Student: How does a binder grip a site where greasy aromatic side chains lie among loops full of acidic residues? The target is a concanavalin A-like lectin/glucanase superfamily protein from Halobacteria, possibly just one domain of it.

Target sequence: MARYRFEGDLTDTTGDYDLSGSDVTYDSGPEGSQGAFWPGFASADITPIADDEPLTFCYWIQDDGTSSTWDDDLIWKITSENGDQVGTFCTTDGEVFLFTAGDNTMNESETDVLDGQWHHVAFVYEQSEDRMRLYLDGSEEYDIEYTDDLTGMDTTVLMFGNNGSDGWKEYDGGVDDYRFYRRALSAAEISDIAER

Starting minibinder, 82 residues: HHHFTDEDFDELIRLIRDDPKNSKAIFDRYREKLRRAVYATGDERLQFWFGELEEAAENGYFAKQIHLLWRIRHLIEKLAAQ

This is the structural model for those sequences.
Amino acid sequence: MARYRFEGDLTDTTGDYDLSGSDVTYDSGPEGSQGAFWPGFASADITPIADDEPLTFCYWIQDDGTSSTWDDDLIWKITSENGDQVGTFCTTDGEVFLFTAGDNTMNESETDVLDGQWHHVAFVYEQSEDRMRLYLDGSEEYDIEYTDDLTGMDTTVLMFGNNGSDGWKEYDGGVDDYRFYRRALSAAEISDIAER
Amino acid sequence: HHHFTDEDFDELIRLIRDDPKNSKAIFDRYREKLRRAVYATGDERLQFWFGELEEAAENGYFAKQIHLLWRIRHLIEKLAAQ
């Protein structure tokens, strides 16, 4: 597990995976908190991800949706030296989705979440069950079959933003209270997290 | 005749994923076939993404190549369903 409150710093409140980075700024977050804002760069080495491990990613995002291109913007990713990657993007249409290297199903949200307000996003990636769930603002957006599994995640780095190393378009917006779990959270757990 | 089939996408993505250090050379084998399929649609977003895919291939950004291939694949499917 890792949790970044982004209250003026890049510390992991679990104590294991503090981010190192540059050019990240802080401004108003949800409900009187602070959030971290990109462009910028932050990363941490994390322990390997098992091939069939269930994963949950929860976070707040904020962007006003004023894009001039059709590029997908990388919000965050977990990358490996010799294996797959997993991460989330937002589209110029205001959609969010989770990407894996072998993805055979686009899983874009139908709801536009880049409307200038803070929105809570939670992806639940159940590799062994072939399922992907997305929750927006604590409510289920979808529950779909998703058959791609991550492999070779032995040398893993969690990254926010991009320092130009792999050509991704940088997310230009806010992230707050980012949580990474090595289990599938329930709908009730996600609802409780999103209400904070 | 201006088709890039599901089998073509499956093969190209698998080859890049299995051998990412050679992703440019792998993409180059399919480049003209995919380009013709994209431009046959007349869709500006597909043409933009294909340009980004060519740039990613030129720079060896294998994960971005895979992502753009999925974007192109899905939009072609969506347009065909209209």

Tutor: It has to cover nonpolar surface without stranding charged groups away from water. All the structures and binding effects here are computed estimates, not measurements. Each trial changes the binder and is compared with the template, the best design so far.

Student: What happens to binding when the binder carries Ala63Tyr, in helix 4?

Tutor: Binding probably improves. Alanine only grazes the target. Tyrosine lies against the target's Lys77, Gln85, Val86, Phe89, Phe99 and Trp168, and hydrogen bonds to the backbone of Gly87 and Phe99. It seems to fill a hollow that suits a ring with a polar tip. This becomes the template.

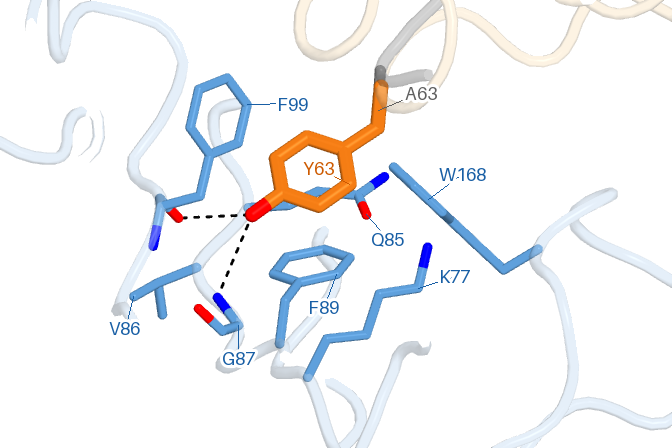
Ala63Tyr near the target's Gly87, Phe89, Phe99 and Trp168, with the old side chain gray, the new one orange and target residues blue. Here and below, any dashes link polar atoms that lie close in one sampled model; the text goes by what most predictions agree on, which may be fewer bonds.

Student: Would Phe62Trp, next door, bind better or worse than the template?

Tutor: Neither; the prediction is about the same. Phenylalanine rests on the target's Gln85, and tryptophan also reaches Asp84. Extra contact with this polar loop apparently adds little, so the template stays.

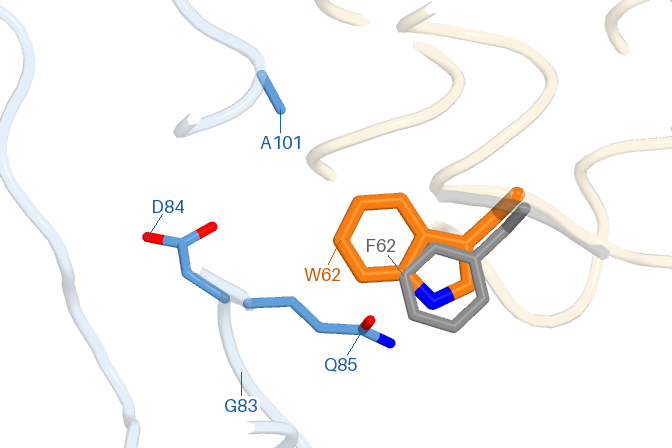
Phe62Trp beside the target's Asp84 and Gln85.

Student: Do Arg45Met in helix 3 and Lys64Ile in helix 4 weaken or strengthen binding?

Tutor: They weaken it greatly in the prediction, which finds no reliable binding arrangement. In the template, Arg45 lies on the target's Trp70, while Lys64 touches Trp168 and hydrogen bonds to the Gly167 backbone. Removing positive charges beside an acidic surface may hurt, but neither change is tested alone.

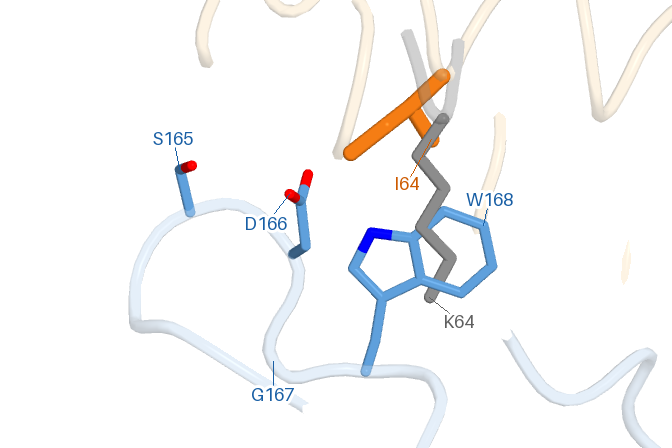
Lys64Ile near the target's Asp166, Gly167 and Trp168.

Student: Do Phe48Tyr in helix 3 and Lys64Arg make the binder stickier?

Tutor: Yes, it is predicted to be stickier. Arginine keeps lysine's contacts and adds a salt bridge to the target's Asp71, despite nearing the like-charged Lys169. Tyr48 stays on the target's Trp70 but leaves Asp71, and the binder's Glu52 now pairs with Lys169. Better charge pairing is a plausible cause, though the credit can't be divided. Both changes enter the template.

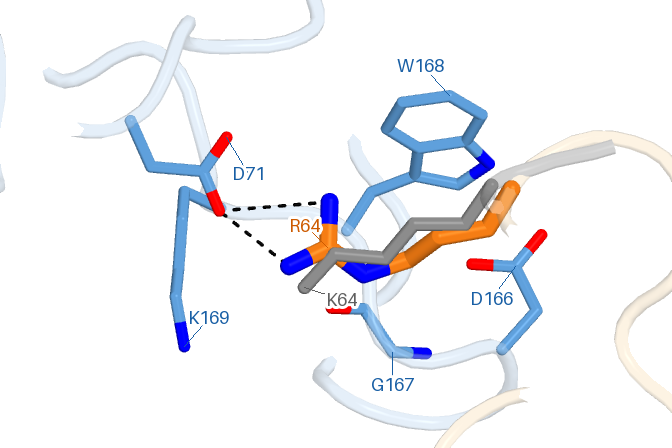
Lys64Arg among the target's Asp71, Gly167, Trp168 and Lys169.

Student: Does Tyr63Asn with Arg64Met enhance binding?

Tutor: No, it reduces predicted binding. Asparagine touches only the target's Trp168, giving up tyrosine's broad packing and backbone hydrogen bonds. Methionine still lies along Gly167 and Trp168, but forms neither arginine's salt bridge nor its hydrogen bond. Either loss could matter.

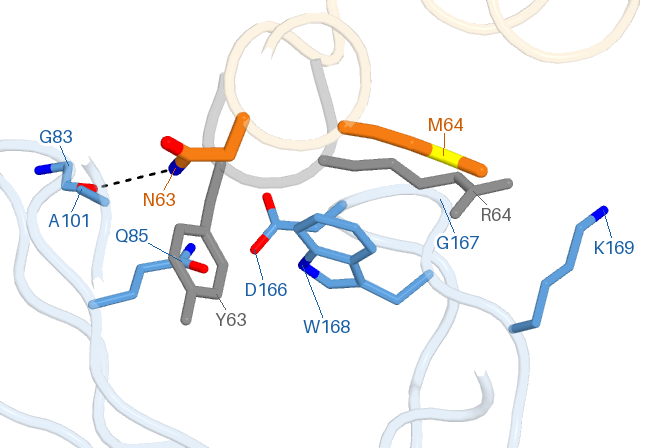
Tyr63Asn and Arg64Met near the target's Gln85, Gly167 and Trp168.

Student: Does the binder do better with Phe62Trp and His67Met, both in helix 4?

Tutor: Yes, modelled binding is better. Histidine hydrogen bonds to the target's Asp72 while sitting among Phe97, Phe99, Met106 and Trp168. Methionine gives up Asp72, keeps the nonpolar neighbours and adds Phe89. Trp62 again reaches Asp84, but alone it made little difference on an earlier template, so I infer that the gain comes mainly from a flexible, greasy chain fitting this aromatic patch. Both are carried forward.

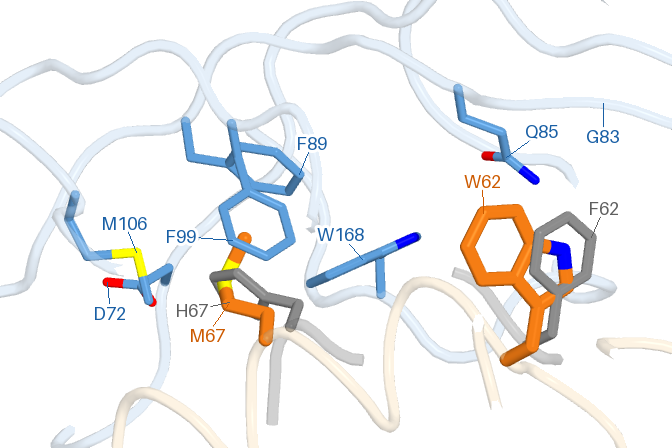
His67Met and Phe62Trp with the target's Asp72, Gln85, Phe89, Phe99 and Trp168.

Student: What happens with Lys21Glu, in a binder loop, plus Tyr48Val?

Tutor: Binding probably deteriorates sharply, and the binder has no trustworthy placement. Lys21 only brushes the target's Asn82, whereas Tyr48 lies against the target's Trp70. Valine may be too short to replace that ring, and glutamate adds negative charge near an acidic protein.

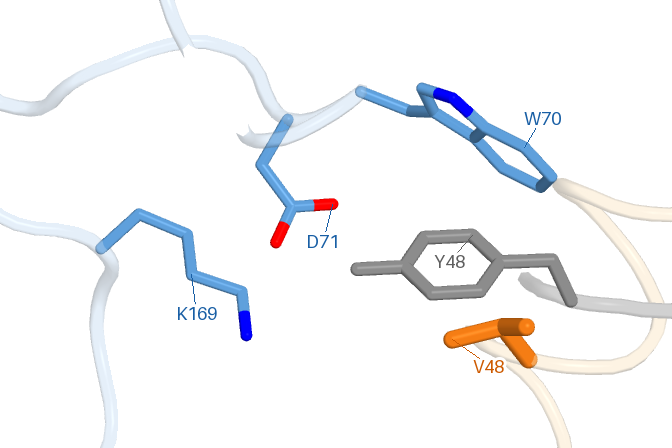
Tyr48Val near the target's Trp70, Asp71 and Lys169.

Student: Would a variant with Tyr48Phe and Met67Glu bind better or worse?

Tutor: Far worse, by prediction, with no dependable docking. Phe48 sat against the target's Trp70 in earlier templates, so suspicion falls on Glu67, though it isn't isolated. It would put a carboxylate among the target's aromatic rings and near Asp72, where losing water should be costly.

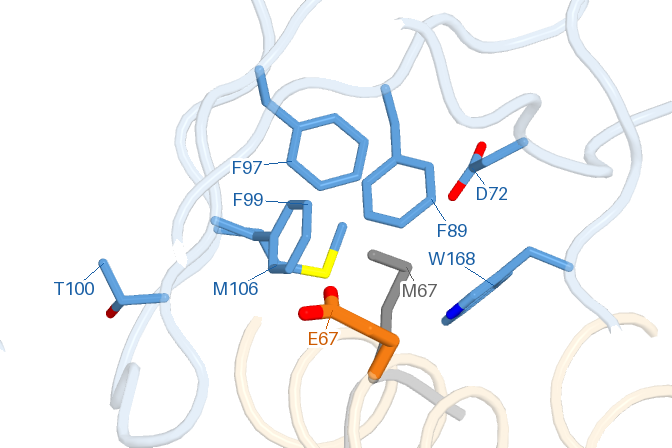
Met67Glu amid the target's Asp72, Phe89, Phe97, Phe99 and Trp168.

Student: Do Ile66Leu and Leu68Lys, in helix 4, weaken or strengthen binding?

Tutor: They weaken predicted binding. Leu66 touches the target's Ala101 just as isoleucine does. Leu68 hardly meets the target, while lysine forms a salt bridge with Asp72. However, the binder's Arg64 loses its bridge to Asp71, Glu52 loses Lys169, and Met67 leaves Met106. The new pair may come at the expense of the existing network.

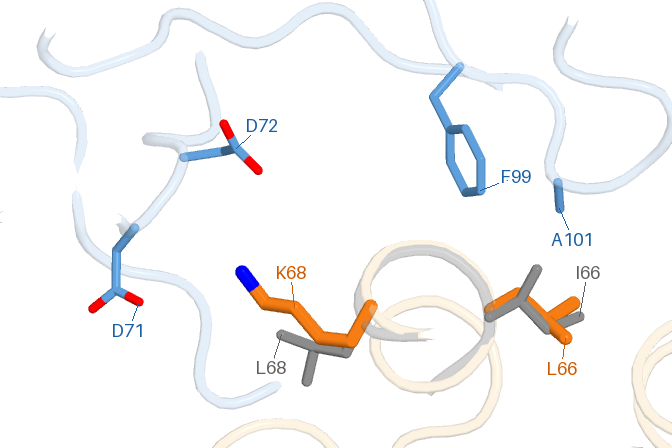
Ile66Leu and Leu68Lys near the target's Asp71, Asp72 and Ala101.

Student: Do Glu52Trp, in helix 3, and Arg64Leu make it stickier?

Tutor: No, much less sticky in the model. Tryptophan spreads over the target's Asp71, Asp72 and Lys169 and hydrogen bonds to the Gly167 backbone, while leucine keeps arginine's packing on Gly167 and Trp168. But the salt bridges to Lys169 and Asp71 are gone. Covering charges without pairing them is probably a poor exchange.

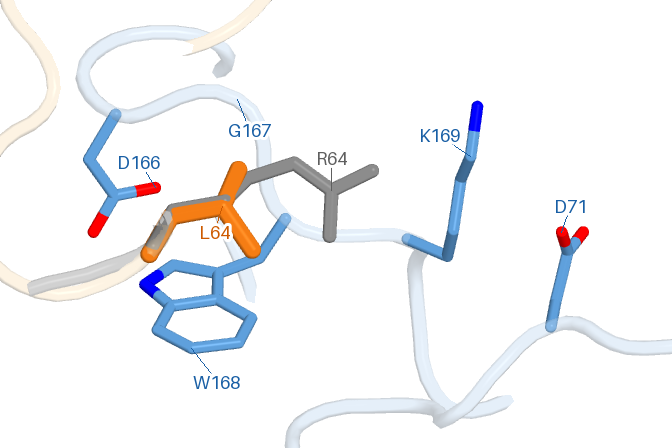
Arg64Leu beside the target's Asp71, Gly167, Trp168 and Lys169.

Student: Does Arg17Ile in helix 1, with Tyr61Arg in the loop before helix 4, enhance binding?

Tutor: No, computed binding falls steeply. Arg17 bridges the target's Asp84 and Asp148 and hydrogen bonds to the backbone of Thr100 and Asp149; isoleucine retains only the contact with Ala101. Arg61 stays against Asp166 and Gly167 but loses tyrosine's hydrogen bond to the Ser165 backbone. Stripping Arg17's polar network looks costly, though both changes may contribute.

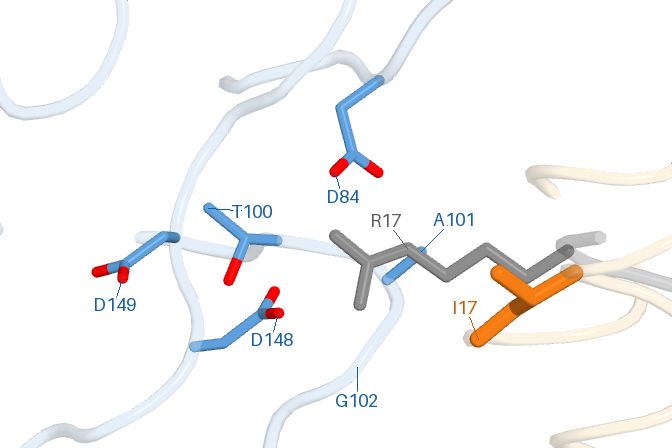
Arg17Ile near the target's Asp84, Thr100, Ala101, Asp148 and Asp149.

Student: Does it bind better with Arg64Thr and His74Phe, both in helix 4?

Tutor: No, the prediction is much worse and the binder's position is uncertain. Threonine lacks the length and charge that let arginine pair with the target's Asp71. Phenylalanine cannot make histidine's hydrogen bond to the Asn104 backbone. Either could be responsible.

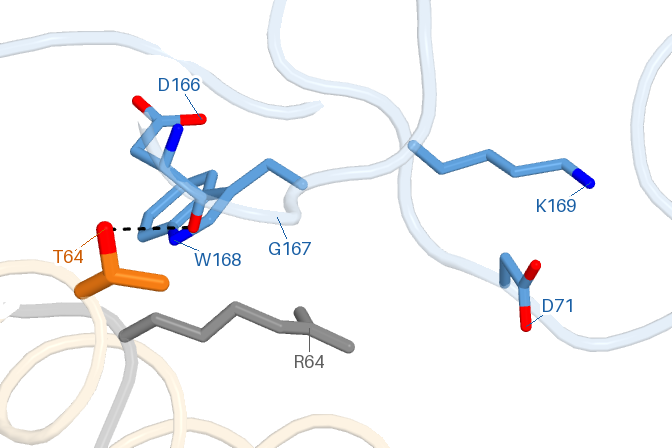
Arg64Thr near the target's Asp71, Gly167 and Trp168.

Student: What happens when the binder carries Arg17Met and Arg64Ala?

Tutor: Binding probably drops a long way, and no convincing complex emerges. Neither replacement can form a salt bridge, so the target's Asp84, Asp148 and Asp71 would lose these partners. That fits a need for positive charge at the acidic loops, without showing which arginine matters more.

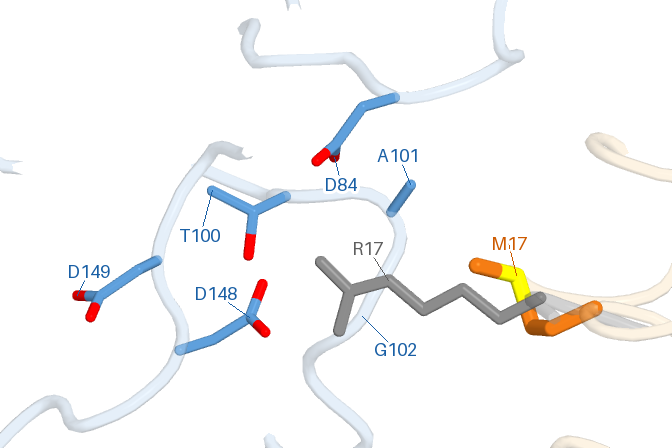
Arg17Met near the target's Asp84, Asp148 and Asp149.

Student: Would Arg71Tyr, in helix 4, bind better or worse?

Tutor: It is expected to bind far worse. Arginine pairs with the target's Asp72 and Glu108 while lying against Phe97 and Met106. Tyrosine instead touches Thr91 and hydrogen bonds to Thr92, and the binder's Arg17 and Tyr61 each lose a backbone hydrogen bond. As a lone change, this suggests that neutral hydrogen bonds cannot replace the charge pairing here.

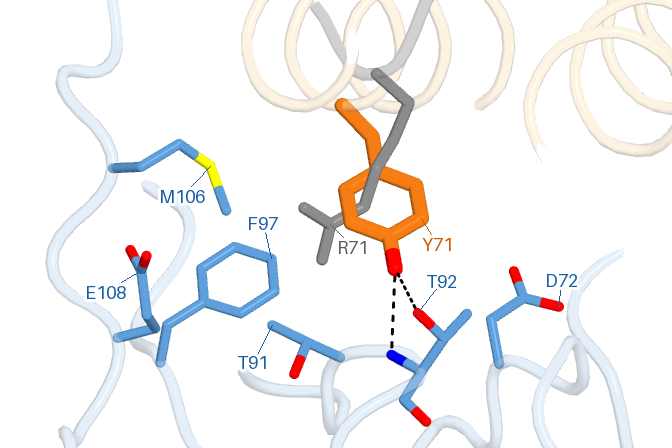
Arg71Tyr among the target's Asp72, Thr91, Thr92 and Glu108.

Student: Do Trp49Val, in helix 3, and Met67Leu weaken or strengthen binding?

Tutor: Neither; predicted binding is steady. Leucine meets the same nonpolar target residues as methionine. Valine loses tryptophan's hydrogen bond to the backbone of the target's Trp70. Unless the effects cancel, that bond seems dispensable and either greasy chain serves at 67. The template is unchanged.

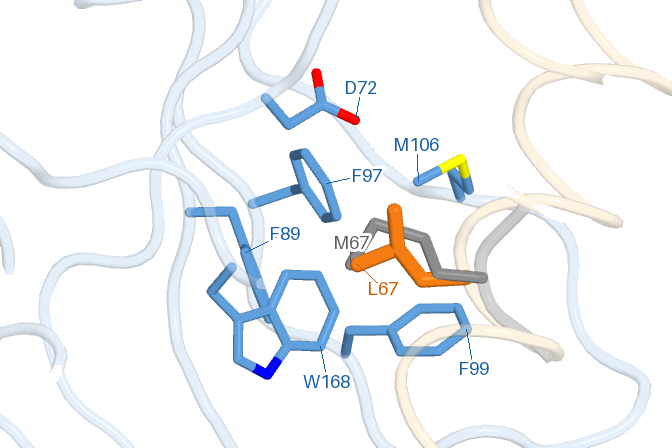
Met67Leu against the target's Phe89, Phe97, Phe99, Met106 and Trp168.

Student: Do Arg17Glu and Ile66Met make it stickier?

Tutor: No, it is predicted to be far less sticky, with no credible bound arrangement. Glutamate would face the target's Asp84 and Asp148, turning attraction into repulsion. That seems a likelier cause than swapping one nonpolar chain for another beside Ala101, but the two aren't separated.

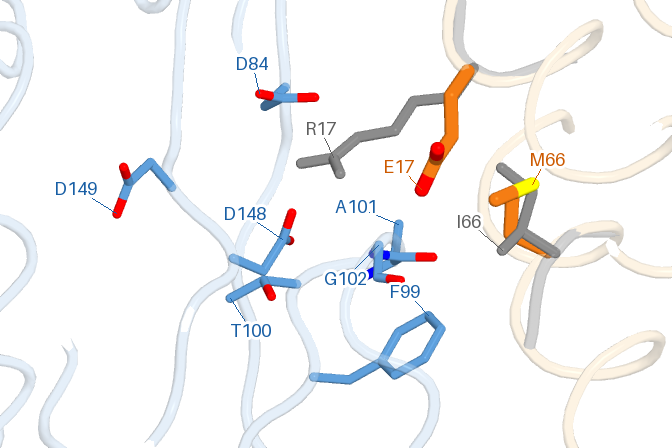
Arg17Glu and Ile66Met, laid onto the earlier design's pose, near the target's Asp84, Ala101 and Asp148.

Student: Does Tyr48Lys enhance binding?

Tutor: No, it greatly reduces modelled binding, and the binder finds no clear resting place. Lysine lacks the flat ring that tyrosine sets against the target's Trp70. Even with Asp71 nearby, positive charge appears to be no substitute for that packing.

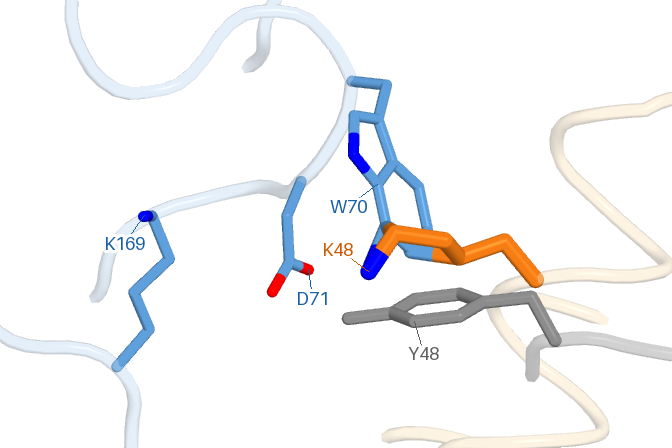
Tyr48Lys near the target's Trp70, Asp71 and Lys169.

Student: Does the binder do better with Glu44Ala, in helix 3?

Tutor: No, much worse in the prediction. Both side chains touch the target's Trp70. Elsewhere, the binder's Arg17 loses its hydrogen bond to Thr100, and Tyr63 slips off Val86. These small shifts don't really explain so large a drop.

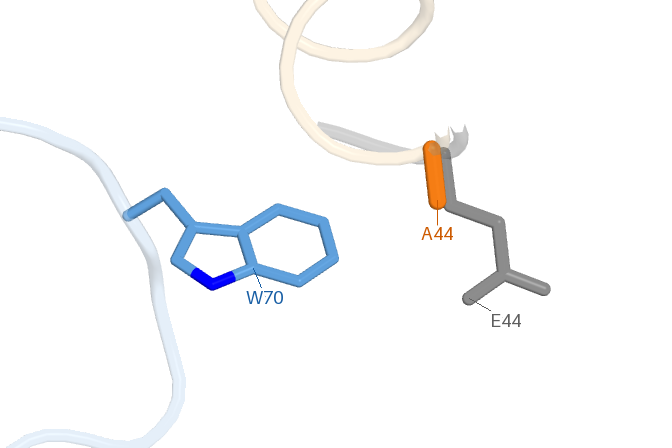
Glu44Ala beside the target's Trp70.

Student: Which design is best overall?

Tutor: The template carrying Phe48Tyr, Phe62Trp, Ala63Tyr, Lys64Arg and His67Met. It is predicted to bind far better than the start, with a confidently modelled interface.

Final sequence: HHHFTDEDFDELIRLIRDDPKNSKAIFDRYREKLRRAVYATGDERLQYWFGELEEAAENGYWYRQIMLLWRIRHLIEKLAAQ

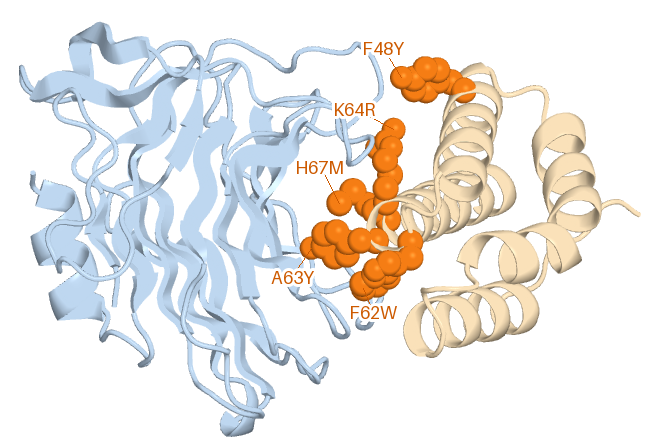
The whole final complex, with the target pale blue, the binder pale orange and side chains that differ from the start as orange spheres.

Student: So what does this target want from a binder?

Tutor: The predictions favor a nonpolar centre with paired charges around it. Helix 4 supplies the centre: tyrosine at 63, packing deeply and hydrogen bonding to the target's backbone, and methionine or leucine at 67 against the aromatic patch. On helix 3, they favor a ring at 48 against the target's Trp70, and keeping Glu44, for unclear reasons.

Around the rim, they favor the binder's Arg71 facing Asp72 and Glu108, Arg17 facing Asp84 and Asp148, and Arg64 facing Asp71, with Glu52 opposite Lys169. Of these, only Arg71 is tested alone. Binder positions 49 and 62 appear more tolerant.

The things to avoid, on these predictions, are acids at 17 or 67, small or charged replacements for the rings at 48 and 63, neutral substitutes for those arginines, and new charges that displace existing salt bridges.